A nanobody against ribosomal protein uL30

The surface this nanobody covers on bacterial large ribosomal subunit protein uL30 is largely helical, with a strand and loops alongside. It mixes small and nonpolar side chains with polar and basic ones.

Target sequence: MSEERRQDPVRKIRVQYYRSAIGRSKHQKRIIRSMGFTKLNQIIEQPDTPAIRGAIAKVPHLLRIVE

Starting nanobody: EVQLVESGGGVVQPGGSLRLSCAASGFTFSKALMSWVRQAPGKGPEWVSSIFPDDDLTLYADSVKGRFTISRDNSKNTLYLQMNSLRPEDTALYYCAKENLGPKPSVYSSQGTLVTVSS

In silico complex, binder last:
Amino acid sequence: MSEERRQDPVRKIRVQYYRSAIGRSKHQKRIIRSMGFTKLNQIIEQPDTPAIRGAIAKVPHLLRIVE
Amino acid sequence: EVQLVESGGGVVQPGGSLRLSCAASGFTFSKALMSWVRQAPGKGPEWVSSIFPDDDLTLYADSVKGRFTISRDNSKNTLYLQMNSLRPEDTALYYCAKENLGPKPSVYSSQGTLVTVSS
């Protein structure tokens, strides 16, 4: 096996943009957009990784994990 | 196809600096979410920093904010982590990761490079 096979089985989480970023800082709005959200209440499946959970934790008042 | 090769690890004294590099191939680097993750001996993985596509939004864990800087050079397909004011608790295996978001999420991680901060 090559050393570039550090791919673990990808667990998925469903992340919801549940509260509007209107009136929030530019930084928080950029996080929402960078995570791929385009409209309120949208749910996007994402990998359950430390990076994704860290990003959600920066805006817990706007994003939440559902189910 | 996706390849991530890191370098720059080593042994440094407390207060020292290191710059890690992660050379990437096999995907469109400028459109990828790239991250650094570390794992200290006997502990689970800890997110360090991420740089997002498009605007190059950067995020940092509170434990490293102000000391570490993530950056990338899209012309060289290379991700960097500049680590300053290193502490013994920064000792860990550091690896970079490429994350694919959307309907088919996936993660590709490098093997890691050891950083040891000890006097």

All structures and mutation effects here come from computation, not from experiment. Residues are numbered sequentially along each chain, not by an antibody scheme, and mutations are always in the binder.

At the start, binder W47 rests on target P50 and A51, while binder F52, L57 and L59 together cover target I31, S34, M35 and A55. Binder D55 makes a backbone hydrogen bond to target R30 and a salt bridge with R33. Binder E99 hydrogen-bonds to target T49, and binder L101 lies against target P47 and I52.

Bearing the P105→V and Y108→R mutations, the binder is predicted to bind more strongly than the starting design. The proline touches target K12 and P47, and the branched valine keeps both while adding V10 and Q46. The tyrosine has no steady partner, and the arginine only grazes target Q7 and D8. The contacts point toward the valine, though this pair cannot separate the effects. Both mutations are carried forward.

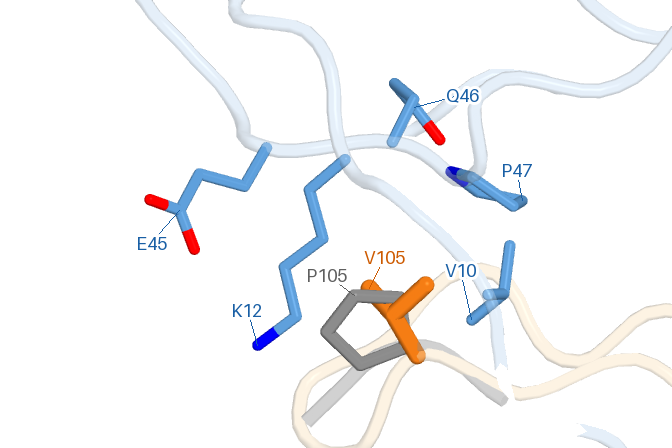
P105→V beside target V10, K12, E45, Q46 and P47, with the old side chain gray, the new one orange and target residues blue. Throughout, dashed lines are the polar contacts of just the one model drawn; a bond that most other predictions lack is treated as absent in the text.

The V105→P variant is compared with the best design so far, and its predicted binding is worse. Proline still meets target K12, Q46 and P47 but gives up V10, and binder V107 comes off target P47. This reversal isolates position 105, where valine probably helps through its shape or its freer backbone. Valine stays.

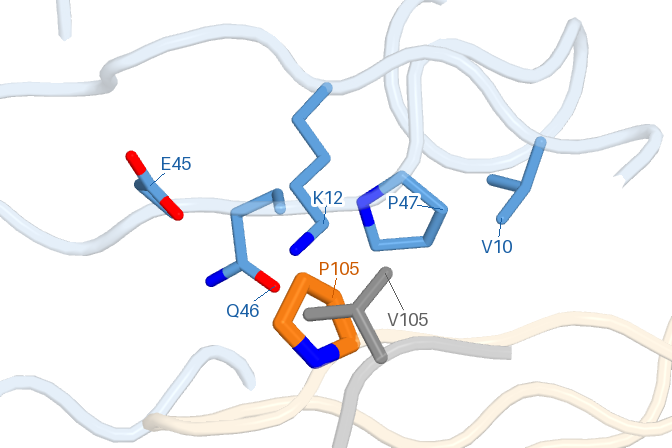
V105→P beside target V10, K12, E45, Q46 and P47.

Versus the best design so far, S35→R is expected to give a much weaker binder. The serine sits just within reach of target A51, and with arginine the nanobody cannot be placed reliably. A long, charged side chain probably has no room there, so serine is kept.

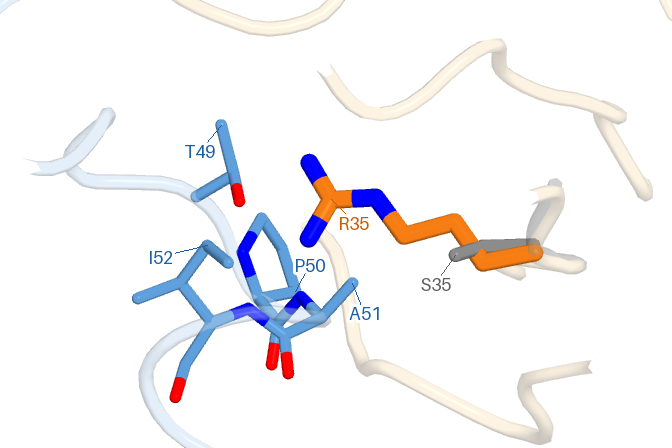
S35→R laid onto the earlier design's pose, with target T49, P50, A51 and I52.

As modelled, the variant with S50→W and D54→W may well bind less tightly than the best design so far. Where the serine skims target A51, tryptophan leans on target M35 and A55. Binder position 54 has no steady contact before or after. The added contacts do not explain the loss, and neither mutation is kept.

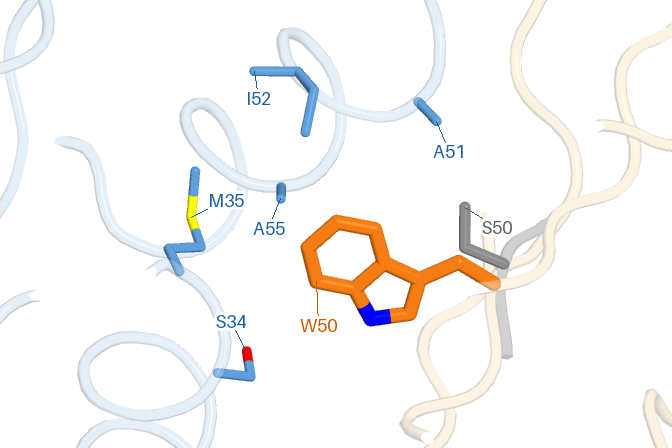
S50→W with target S34, M35, A51, I52 and A55.

In silico, T58→S with V107→L should lower affinity. Threonine and serine alike only brush target H27. The valine, however, sits against target P47 and T49, whereas leucine finds no lasting partner, and binder L101 also loses target P47 and I52. The longer side chain may unsettle this loop, although its effect is not isolated. Both mutations are dropped.

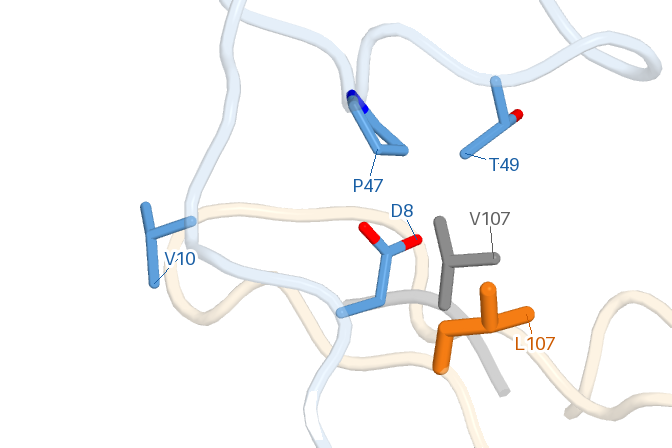
V107→L near target D8, V10, P47 and T49.

D54→W and N100→F are evaluated together for their effect on binding, and the prediction is unfavorable. The tryptophan reaches target S34, which the aspartate does not, while phenylalanine loses the asparagine's faint touch on target P47. Binder Q111 gains a backbone hydrogen bond to target R5, but binder V105 leaves target K12 and binder V107 leaves target T49. Those losses may outweigh the gains, and the pair is set aside.

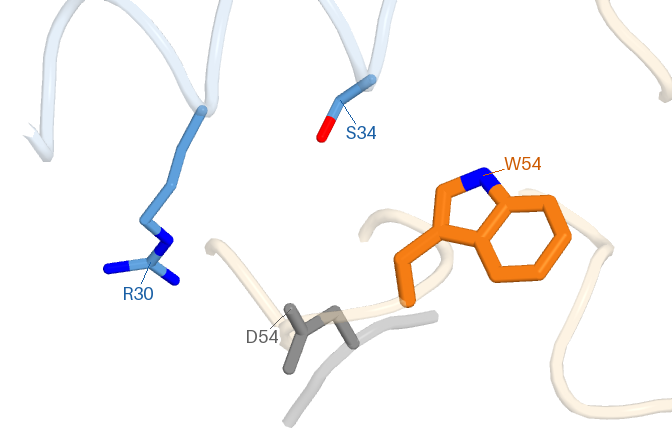
D54→W near target R30 and S34.

With the R108→E mutation, the binder is predicted to hold the target more strongly. The contacts do not say why: arginine grazes target Q7 and D8, glutamate has no steady partner, and binder V107 loses target P47. One possibility is that a negative charge better suits this basic target, whose R6 lies nearby. E108 is carried forward.

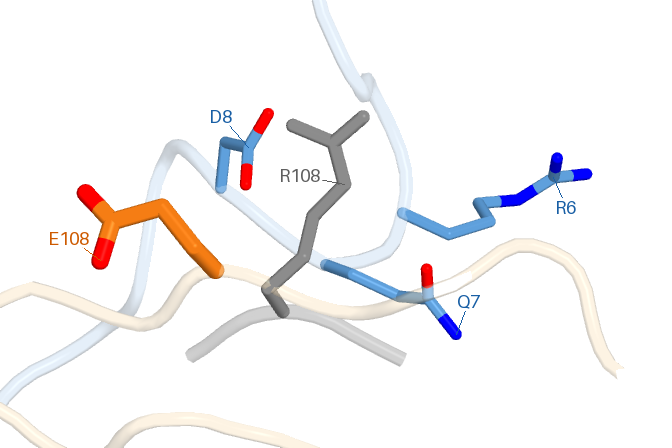
R108→E near target R6, Q7 and D8.

The variant with F52→N and E99→L is set against the best design so far, and its computed binding is far worse. No dependable bound arrangement emerges. The pair removes an aromatic ring from target S34 and A55 and takes away the hydrogen bond to target T49, which a leucine side chain cannot make. Either loss could be responsible, and both original residues stay.

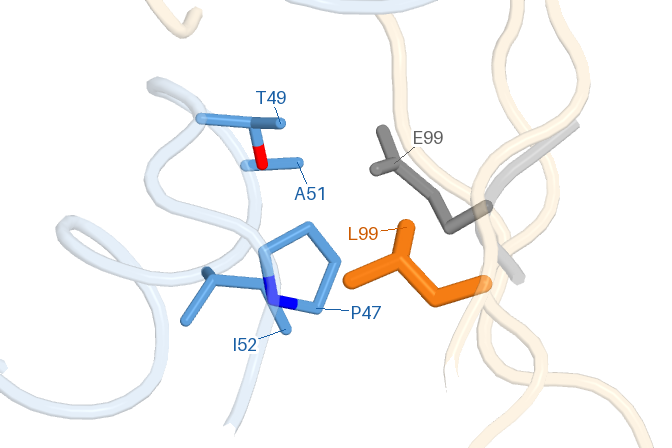
E99→L with target P47, T49, A51 and I52.

Relative to the best design so far, the variant with F52→T and V105→F is predicted to be much the weaker binder. Its position on the target is likewise uncertain. Threonine probably cannot replace the ring on target S34 and A55, and phenylalanine may be too bulky for the valine's place on target K12, E45, Q46 and P47. The effects cannot be separated, and neither mutation is kept.

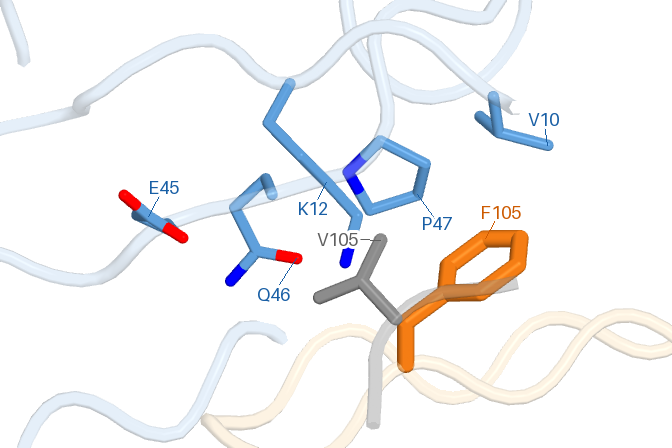
V105→F with target V10, K12, E45, Q46 and P47.

Taken alone, V105→P, now in the presence of binder E108, may well bind far less tightly than the best design so far, according to the prediction. Proline retains target K12 and P47 but loses the valine's contacts with E45 and Q46. The same mutation can thus cost more in a different background. Valine remains.

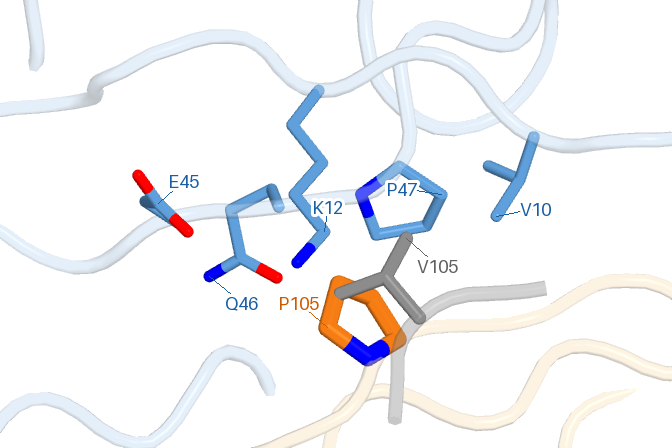
V105→P with target V10, K12, E45, Q46 and P47.

In silico, V105→R should lower affinity sharply. The valine's close fit gives way to glancing contacts with target K12, I44, E45 and Q46, and the nanobody shifts. Binder V37, E99 and V107 pick up target P50, I52 and P47 respectively, while binder L101 loses target P47 and I52. A long, positive side chain beside target K12 is plausibly a poor match in both shape and charge. It is discarded.

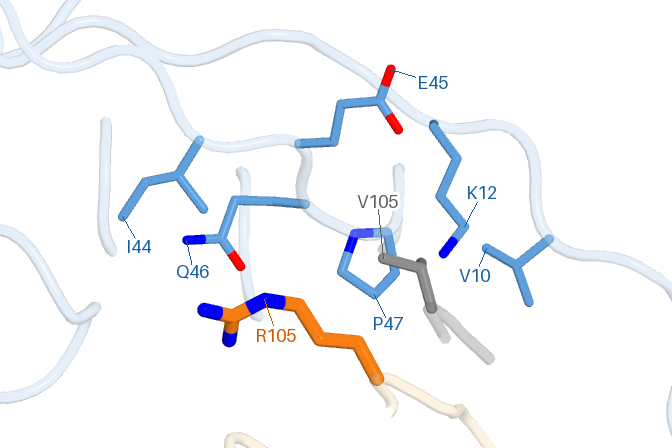
V105→R with target V10, K12, I44, E45, Q46 and P47.

F52→M and E99→H are assessed together, and the computed effect on binding is strongly unfavorable. Methionine keeps the ring's contact with target S34 but not A55. Histidine preserves the hydrogen bond to target T49 and also reaches I52. Meanwhile binder L101 loses target I52, binder V105 loses target K12, and binder V107 trades target V10 for P47. Keeping the hydrogen bond appears insufficient when the surrounding packing changes, and the pair is dropped.

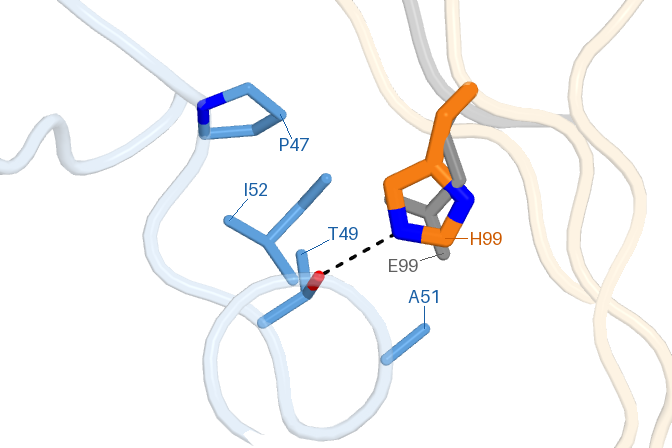
E99→H with target P47, T49, A51 and I52.

Carrying L59→F and E108→H, the binder is expected to bind much less strongly. The leucine rests on target A55, and the larger ring extends to K58 as well. Histidine lightly touches target Q7, where glutamate has no steady contact, but gives up the negative charge. Extra bulk, lost charge or both may be at fault. Neither mutation is retained.

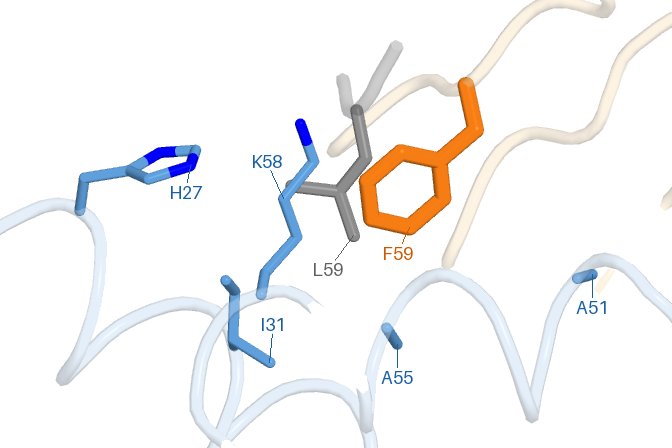
L59→F with target H27, I31, A51, A55 and K58.

The variant with L33→F and S50→E is weighed against the best design so far, and its modelled binding is far worse. The leucine lies on target I52 and the serine just reaches A51, but the variant finds no convincing placement. A larger ring and a charge beside this nonpolar patch could cause crowding or bury an unpaired carboxylate. Both are rejected.

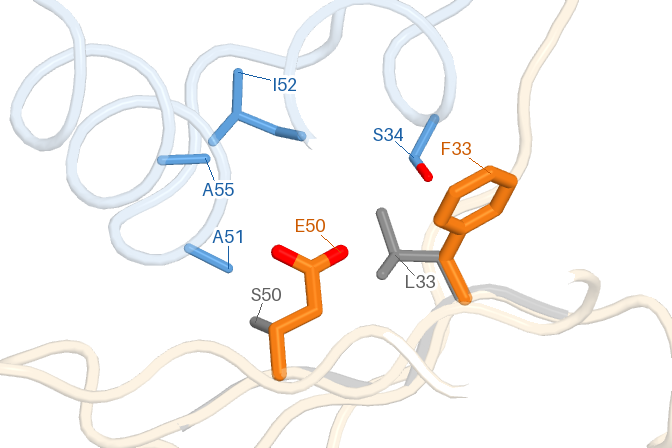
L33→F and S50→E laid onto the earlier design's pose, with target S34, A51, I52 and A55.

Versus the best design so far, the D56→F variant is predicted to be much the stronger binder. The aspartate scarcely reaches target R30, whereas phenylalanine spreads over target H27, R30, I31 and S34. These residues line one face of a helix, and their carbon-rich parts plausibly make a good bed for a ring. Binder D54 also gains a salt bridge with target R30, binder L57 moves from target I31 to H27, and binder G102 forms a backbone hydrogen bond to target Q46. F56 is carried forward.

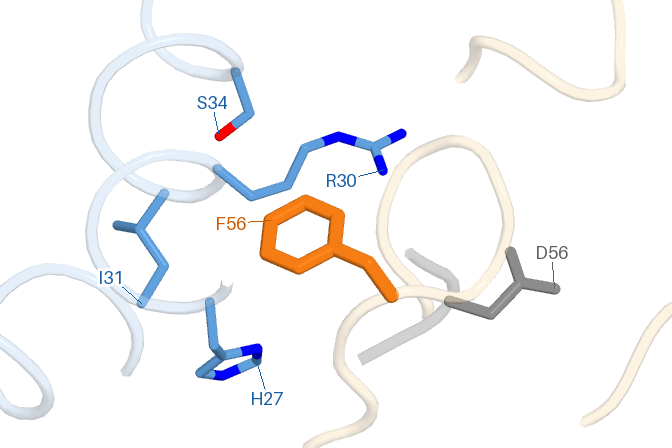
D56→F with target H27, R30, I31 and S34, the old binder laid onto the new pose.

On its own, the modelled L59→Y variant may well bind far less tightly than the best design so far. Leucine now sits on target A51 and G54, and tyrosine instead covers G54, A55 and K58. Binder L57 regains target I31 and binder S109 meets target R6, but the salt bridge from binder D54 breaks and binder F56 loses target I31 and S34. As may be true of phenylalanine at 59, the ring seems too large for this spot. Leucine stays.

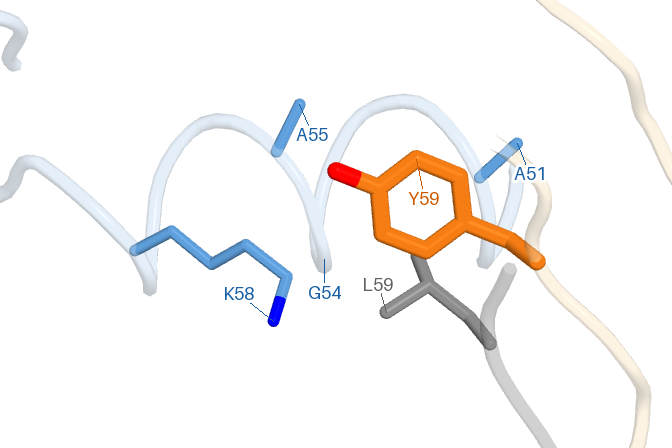
L59→Y with target A51, G54, A55 and K58.

The best design overall carries D56→F, P105→V and Y108→E. It is predicted to bind far better than the start, and its interface is modelled with confidence.

Final nanobody: EVQLVESGGGVVQPGGSLRLSCAASGFTFSKALMSWVRQAPGKGPEWVSSIFPDDFLTLYADSVKGRFTISRDNSKNTLYLQMNSLRPEDTALYYCAKENLGPKVSVESSQGTLVTVSS

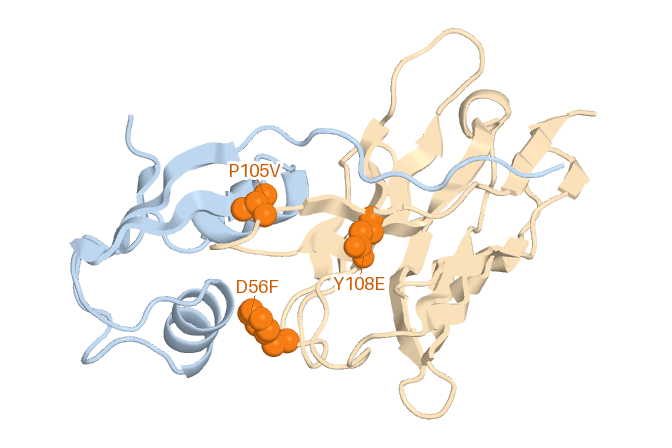
The whole final complex, with the target pale blue, the binder pale orange and side chains that differ from the start as orange spheres.

For this target, the predictions favor an aromatic ring at binder position 56, lying along the helix from target H27 to S34, and a compact, branched valine at 105, against target K12 and E45 to P47. They prefer leucine to an aromatic residue at binder 59, a small serine to arginine at 35, and glutamate to arginine at 108. Single mutations support each of these choices.

The rest of the modelled interface includes binder L33, W47 and F52 on target P50, A51 and A55, binder L101 on target P47 and I52, and binder V107 on target V10. Polar links join binder D54 to target R30, binder E99 to target T49, and the backbone of binder G102 to target E45 and Q46. None of these binder residues is tested alone, so the case for keeping them is less direct. The predictions disfavor proline or arginine at binder 105, and added bulk or charge facing the small residues around target A51 and A55, even when it brings new contacts.